# Antibody Fv variants against SoxXA-binding protein

Target, SoxXA-binding protein: MNRTRGTRLTLLLPCAVLALTMGQAQATTCDATASIDTATKAVSTAKKAGGEWRLIDKSTGSASQPISKLLKVAKKKLKAGESDEACRIAIKVAWAADMGLAQAKSQANAQPTY

Starting Fv, numbered sequentially along each chain: VH: QVQLQESGPGLVKPSETLSLTCTVSGFSVRDFFWHWVRQAPGKGLEWLGVIPGIGNTFYNTPFTSRLTISVDTSKNQFSLKLSSVTAADTAVYYCARSDGFPFDHWGQGTLVTVSS VL: EIVLTQSPDFQSVTPKEKVTITCRASQSVGTNLHWYQQKPDQSPKLLIKHASTLESGIPSRFSGSGSGTDFTLTINSLEAEDAATYYCQQTGKYVFTFGQGTKLEIK

The predicted pose of the binder on its target:
Amino acid sequence: MNRTRGTRLTLLLPCAVLALTMGQAQATTCDATASIDTATKAVSTAKKAGGEWRLIDKSTGSASQPISKLLKVAKKKLKAGESDEACRIAIKVAWAADMGLAQAKSQANAQPTY
Amino acid sequence: QVQLQESGPGLVKPSETLSLTCTVSGFSVRDFFWHWVRQAPGKGLEWLGVIPGIGNTFYNTPFTSRLTISVDTSKNQFSLKLSSVTAADTAVYYCARSDGFPFDHWGQGTLVTVSS
Amino acid sequence: EIVLTQSPDFQSVTPKEKVTITCRASQSVGTNLHWYQQKPDQSPKLLIKHASTLESGIPSRFSGSGSGTDFTLTINSLEAEDAATYYCQQTGKYVFTFGQGTKLEIK
């Protein structure tokens, strides 16, 4: 039946967390669920502080979108089985959320460029 | 086959504006985070700021009043303008890419000298 | 702002020896600490990401360790081409910062 040798899918490695736990270069391995969880918390925190950035990402064409919208796209990609793309978007969103939070809290004279 | 290439004048007079462009090939400027980093001769690396595709910029604190980073998606480029330069702004200027955290691609750098 | 202090500033080393460079952060950065190599007249090159993950194409003699505030870059069995300046960088907290650099020379 399915007497498979261990498949790489059963050993899913987190994309963002891999960089924290592995001593080798496996930049293509990703844990999309963990990345989305991290991004979800980061976006919520940034929004509460008034620091939600907008980004252009190829997943939404040429128009900028708030990072909360890109997070929804990452979740949809994961449900569709596109884990690498989901992880790419989630990592970008989490990073942008952290930067937007820092801007909102610490640099009163900083001005976003639109 | 990703490449970043800085271009712009190598000599800028004090009080004028330093202007550089980074041309990106192999990737869309829309998809990543784009940074400027500089290095004064014989000194270390100084992060100047970031622009994520098109969107908000974020600048290192000493530069918030003088620095503008912008992107031109039609040319697949991003740019730096640093106003009111002094000799302290003499440095090799690097453009760099990140997709979240570390800077995985760097331009080869361009020396800008601020001198009368 | 998080200050990264590297040690030593400079080291002259014999080929095939083990080299250890430290980076100490003034506040915790978790594992958001990265290492770059810069050879003379070249741009920086990413070596180690997220404290311990080797970047693709980097020789296995390079390794990184640490979390929080204390980080180490190790070069096992130094090669002549490893003569360079090494920088740590943190991305755990805005604003991003670099260490002051550690210059390695070959005896």

All structures and binding effects described here are computed, and none has been measured.

## CDR-H2 and CDR-L3

With H:I54T/L:Y94G, the predicted association with the target improves greatly. (H: and L: mark the binder's heavy and light chains; target residues have no prefix.) H:I54 rests against I56 alone, whereas threonine fits along R54, L55 and I56 and hydrogen-bonds to the R54 backbone. A small hydroxyl side chain plausibly suits this target loop, where backbone groups are available as partners.

Glycine at L:94 gives up the tyrosine's contact with A102 and its hydrogen bond to Q107, and only grazes M99. The pose shifts: H:D99 gains a salt bridge to K92 while nearing the like-charged D57, H:F33 leaves A96, and the H:G100 backbone loses its hydrogen bond to W95. Removing the tyrosine ring may allow this repositioning, but the two swaps cannot be credited separately. This mutant becomes the parent sequence.

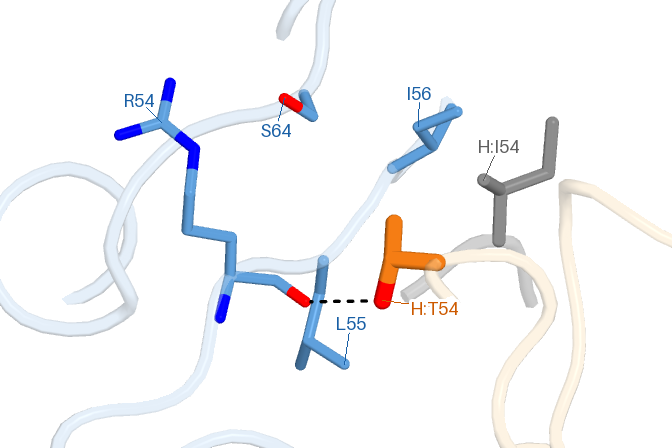
H:I54T beside R54, L55, I56 and S64, with the old side chain gray, the new one orange and target residues blue. In every panel, a dashed line is a polar contact in that particular model; a bond that most other predictions lack is treated as absent in the text.

Tried H:Y59T/L:F96P; binding to the target rises, per model. Neither residue at H:59 makes steady contact, and proline at L:96 lies against the helical W95, as phenylalanine does. H:V50 gains a contact with M99. Smaller residues may let the Fv settle against the helix, though the contacts explain the gain only partly. Both swaps join the parent sequence.

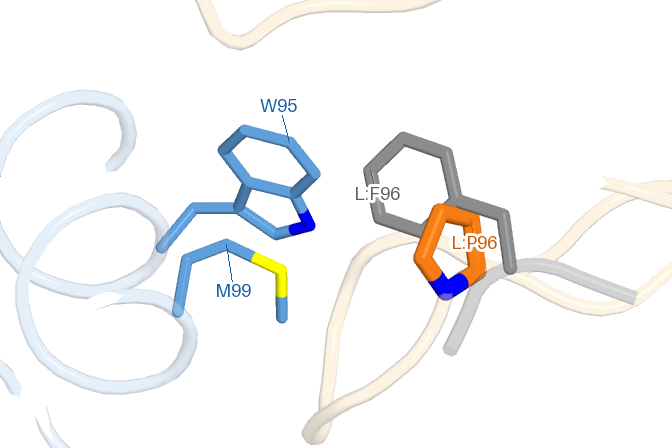
L:F96P with target residues W95 and M99.

## CDR-H1 and the neighbouring heavy-chain loops

Note re H:R30L/H:F33N: greatly weakens predicted affinity for the target. In the parent sequence, H:R30 leans on I56, while the H:F33 ring spans W53 and L55 in the loop and K92, W95 and A96 in the helix. The mutant cannot be placed reliably, so its contacts are unknown. A small polar amide probably fills the ring's largely hydrophobic site poorly, though H:R30L may contribute. Neither swap is kept.

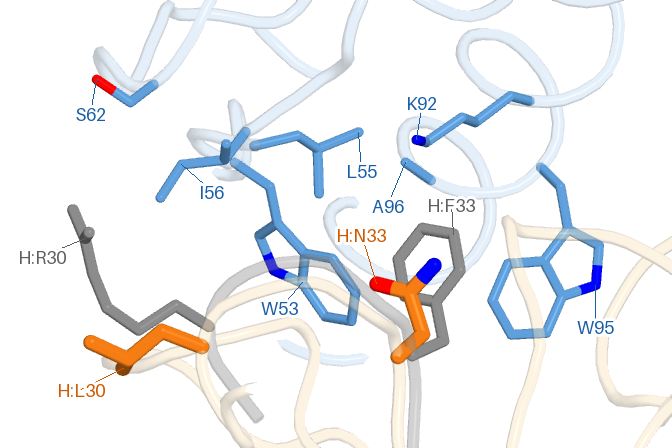
H:R30L/H:F33N laid onto the parent pose, with W53, L55, I56, S62, K92, W95 and A96.

H:T57A/H:F58T is likely, relative to the parent sequence, about neutral for predicted binding. H:57 hydrogen-bonds to Q103 through its backbone, which alanine does equally well. Threonine at H:58 keeps the ring's contacts with W53, A102 and Q103, and adds both packing against M99 and a hydrogen bond to its backbone. Gains elsewhere, including H:W47 against M99, may offset lost contacts between CDR-H2 and W53, R54 and L55. The parent sequence stays.

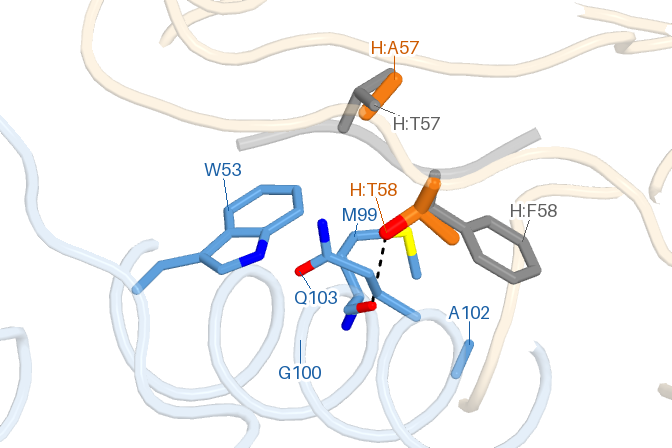
H:T57A/H:F58T with W53, M99, G100, A102 and Q103.

Mutant: H:N56L/H:D99Q; predicted classification: strongly affinity-reducing. H:N56 normally lies against W53, and H:D99 forms salt bridges with R88 and K92. No trustworthy bound arrangement emerges for the mutant. Neutral glutamine cannot make those bridges, which may cost more than any relief of repulsion from D57, but the leucine's effect is not isolated. Both swaps are dropped.

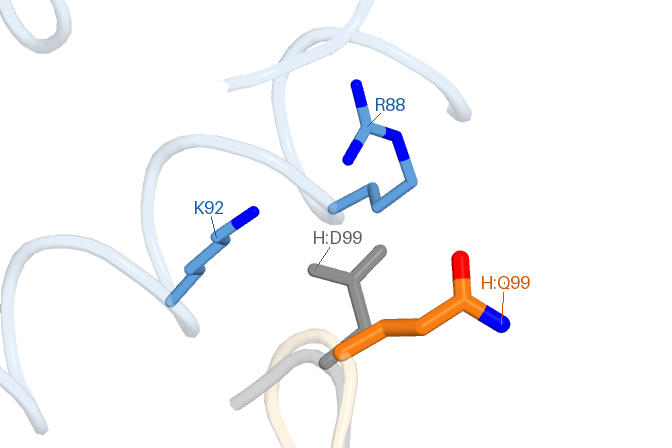
H:D99Q laid onto the parent pose, with R88 and K92.

With H:F58N/L:P96L, the modelled association seems to deteriorate. Asparagine at H:58 holds on to W53 but loses A102 and Q103. Leucine at L:96 still meets W95, while H:V50 loses M99. Thinner coverage of this stretch of helix is a plausible cause, and the parent sequence is unchanged.

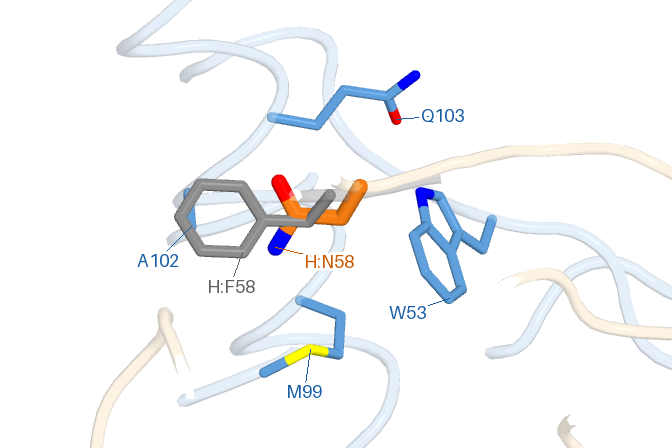
H:F58N with W53, M99, A102 and Q103.

Tried H:T54W/L:L54I; binding drops sharply, per model. Tryptophan keeps R54 and I56 and reaches S64, but forfeits L55 and the threonine's hydrogen bond to the R54 backbone. The salt bridge from H:D99 to R88 and the contact of H:V50 with M99 also disappear. L:54 has no stable target contact in either form, so the bulky indole is the likelier cause. The mutant is set aside.

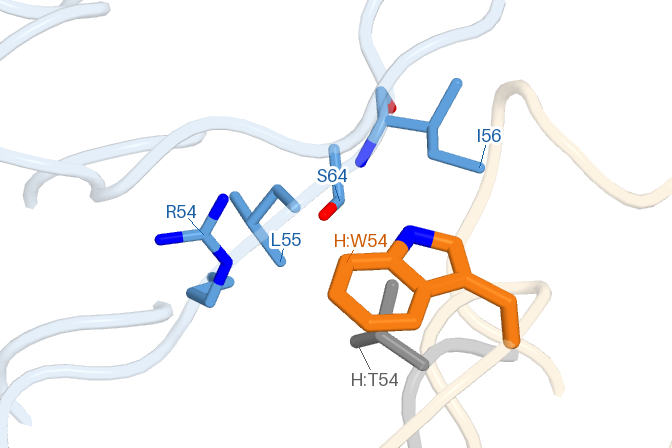
H:T54W with R54, L55, I56 and S64.

Note re H:D31E/H:T57K: leaves predicted affinity about as is. H:D31 only brushes I56, and the longer glutamate only brushes I56 and K92. Lysine at H:57 preserves the backbone hydrogen bond to Q103, as alanine does, suggesting that this side chain matters little. Neither swap is carried forward.

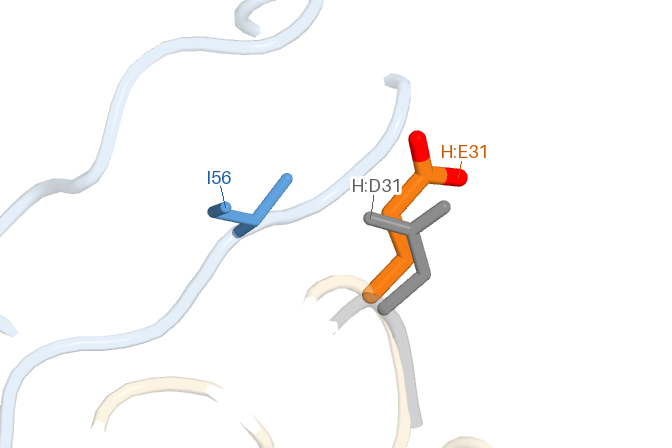
H:D31E beside I56.

## Around the target's W53 loop and W95 helix

H:P52N/H:F101K is expected, relative to the parent sequence, to benefit binding. H:P52 lies against W53 and L55. Asparagine keeps L55 and trades W53 for a hydrogen bond to the R54 backbone, which proline cannot donate. H:F58 also loses W53.

Where H:F101 merely skims I91, lysine lies against both I91 and W95, presumably through its flexible hydrocarbon stem. Either the added hydrogen bond or the closer fit to the helix could explain the gain. Both swaps enter the parent sequence.

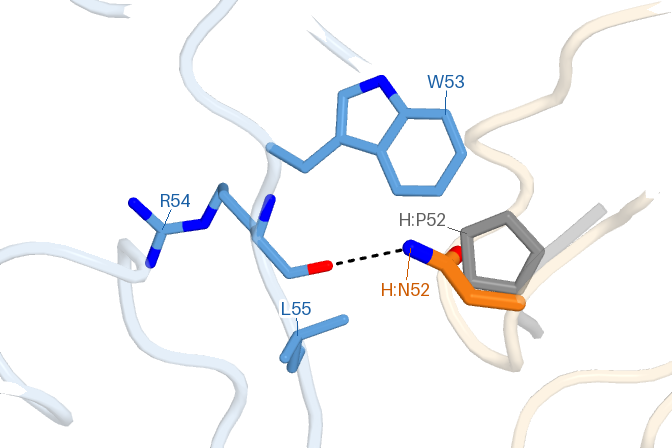
H:P52N with W53, R54 and L55.

Mutant: H:F33L/L:G92A; predicted classification: affinity-reducing. Leucine at H:33 retains W95 but loses W53, L55, K92 and A96. L:92 stays in marginal contact with D98, and H:F58 picks up M99. Hydrophobicity alone seems insufficient at H:33, where a broad, flat ring reaches loop and helix together. The parent sequence stands.

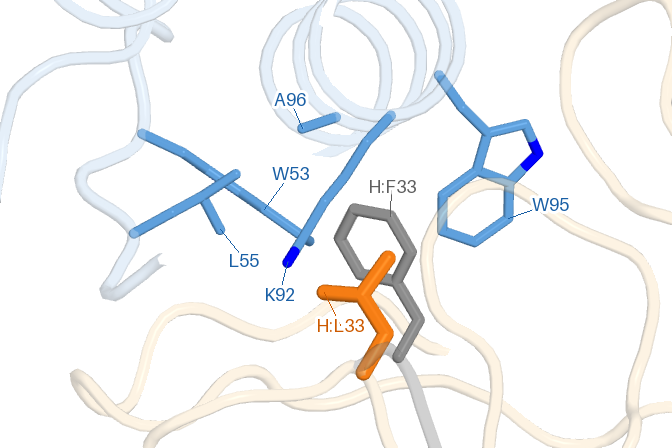
H:F33L with W53, L55, K92, W95 and A96.

With H:V50W/L:T53E, the computed association deteriorates severely. In the parent sequence, H:V50 sits against M99 and L:T53 just reaches T29. The mutant's placement is too uncertain for its contacts to be read. Tryptophan may overfill a space suited to valine, although an effect of the new light-chain charge cannot be excluded. Both swaps are discarded.

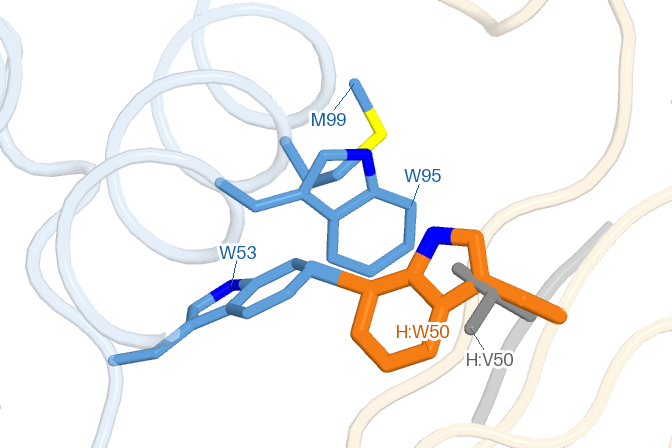
H:V50W with W53, W95 and M99.

Tried H:F33I/H:D99K; binding falls steeply, per model. Isoleucine keeps W95 and A96 but loses W53, L55 and K92. Lysine at H:99 replaces the acidic partner of R88 and K92 with a like charge and makes no lasting contact. A new salt bridge from H:K101 to D98 apparently cannot make up for these combined losses. The mutant is not kept.

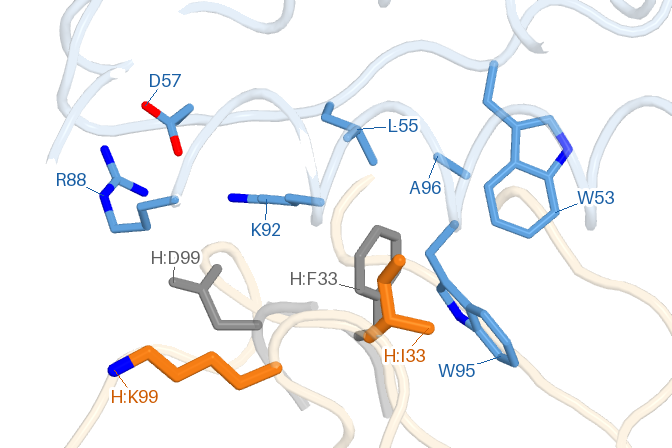
H:F33I/H:D99K with W53, L55, D57, R88, K92, W95 and A96.

## The CDR-H2 flank, CDR-H3 and CDR-L3

Note re H:N56W/L:G94Y: weakens predicted affinity. In the current parent sequence, H:N56 touches W53 and hydrogen-bonds to the R54 backbone. Tryptophan keeps W53 and extends to A110 and P112, but lacks that bond. Neighbouring CDR-H2 residues gain contacts with Q107 and T113, while the restored L:Y94 only grazes M99, as glycine does. The added peripheral contacts may be worth less than the bond to the loop. The parent sequence stays.

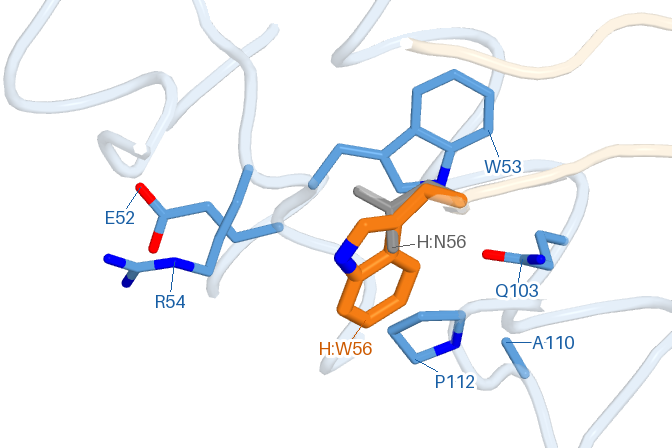
H:N56W with E52, W53, R54, Q103, A110 and P112.

H:G100F/L:G94E is predicted, relative to the parent sequence, to be highly detrimental to binding. H:G100 lightly touches I91, K92 and W95, whereas phenylalanine presses against R88 and I91, and H:D99 loses its bridge to R88. Glutamate at L:94 exchanges a faint contact with M99 for a salt bridge to K105. The ring may disturb the neighbouring charge pair, or either glycine may be needed for its small size and backbone freedom. Neither swap is retained.

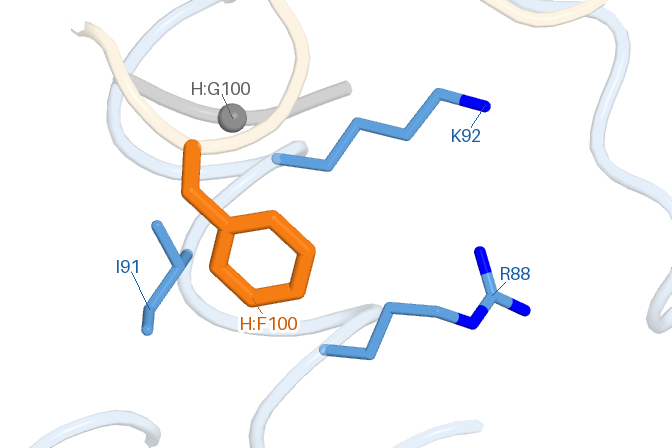
H:G100F with R88, I91 and K92.

Mutant: H:N56A/H:F58N; predicted classification: affinity-reducing. Alanine at H:56 still meets W53 but loses the hydrogen bond to R54. Asparagine at H:58 keeps Q103 and bonds to the M99 backbone, yet again loses A102. The tolerated threonine retains A102, so that contact may matter more than aromaticity, although the loss at H:56 could equally explain this result. The mutant is dropped.

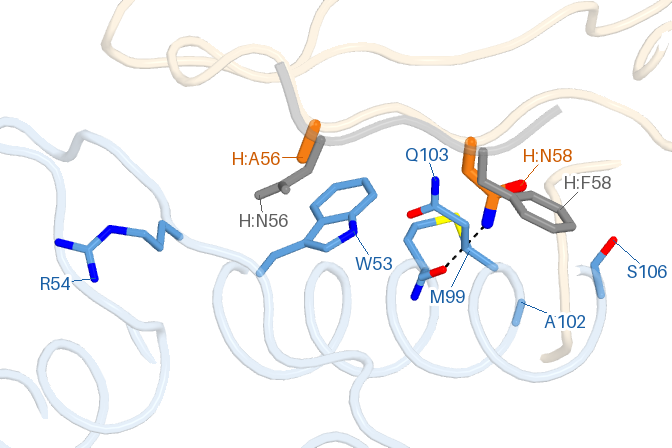
H:N56A/H:F58N with W53, R54, M99, A102, Q103 and S106.

## The whole interface

The best design carries H:P52N/H:I54T/H:Y59T/H:F101K/L:Y94G/L:F96P. Its interface is modelled with confidence, and its predicted binding is far better than that of the starting Fv.

Final sequence: VH: QVQLQESGPGLVKPSETLSLTCTVSGFSVRDFFWHWVRQAPGKGLEWLGVINGTGNTFTNTPFTSRLTISVDTSKNQFSLKLSSVTAADTAVYYCARSDGKPFDHWGQGTLVTVSS VL: EIVLTQSPDFQSVTPKEKVTITCRASQSVGTNLHWYQQKPDQSPKLLIKHASTLESGIPSRFSGSGSGTDFTLTINSLEAEDAATYYCQQTGKGVPTFGQGTKLEIK

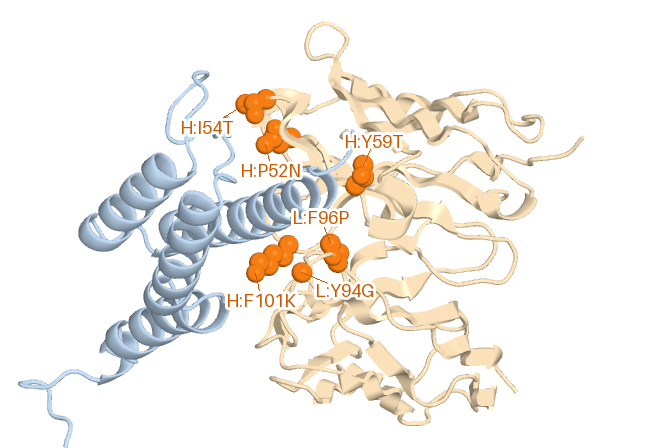
The final complex, with the target pale blue, the binder pale orange and side chains that differ from the start as orange spheres.

The predictions favor a binder that holds the target's loop and helix together, though preferences at single positions are inferred from paired swaps. At the loop, they favor compact polar side chains, with H:N52, H:T54 and H:N56 hydrogen-bonding to the R54 backbone. Aromatic H:F33 spans loop and helix, and acidic H:D99 pairs with R88 and K92. Along the helix, H:H35, H:K101 and L:P96 surround W95, the small hydrophobic H:V50 meets M99, and H:58 does best with a side chain that reaches A102, such as phenylalanine or threonine.

H:31 and H:57 tolerate the swaps tried. The predictions argue against replacing the ring at H:33, the amide at H:56 or the negative charge at H:99, and against adding bulk at H:50, H:54, H:100 or L:94.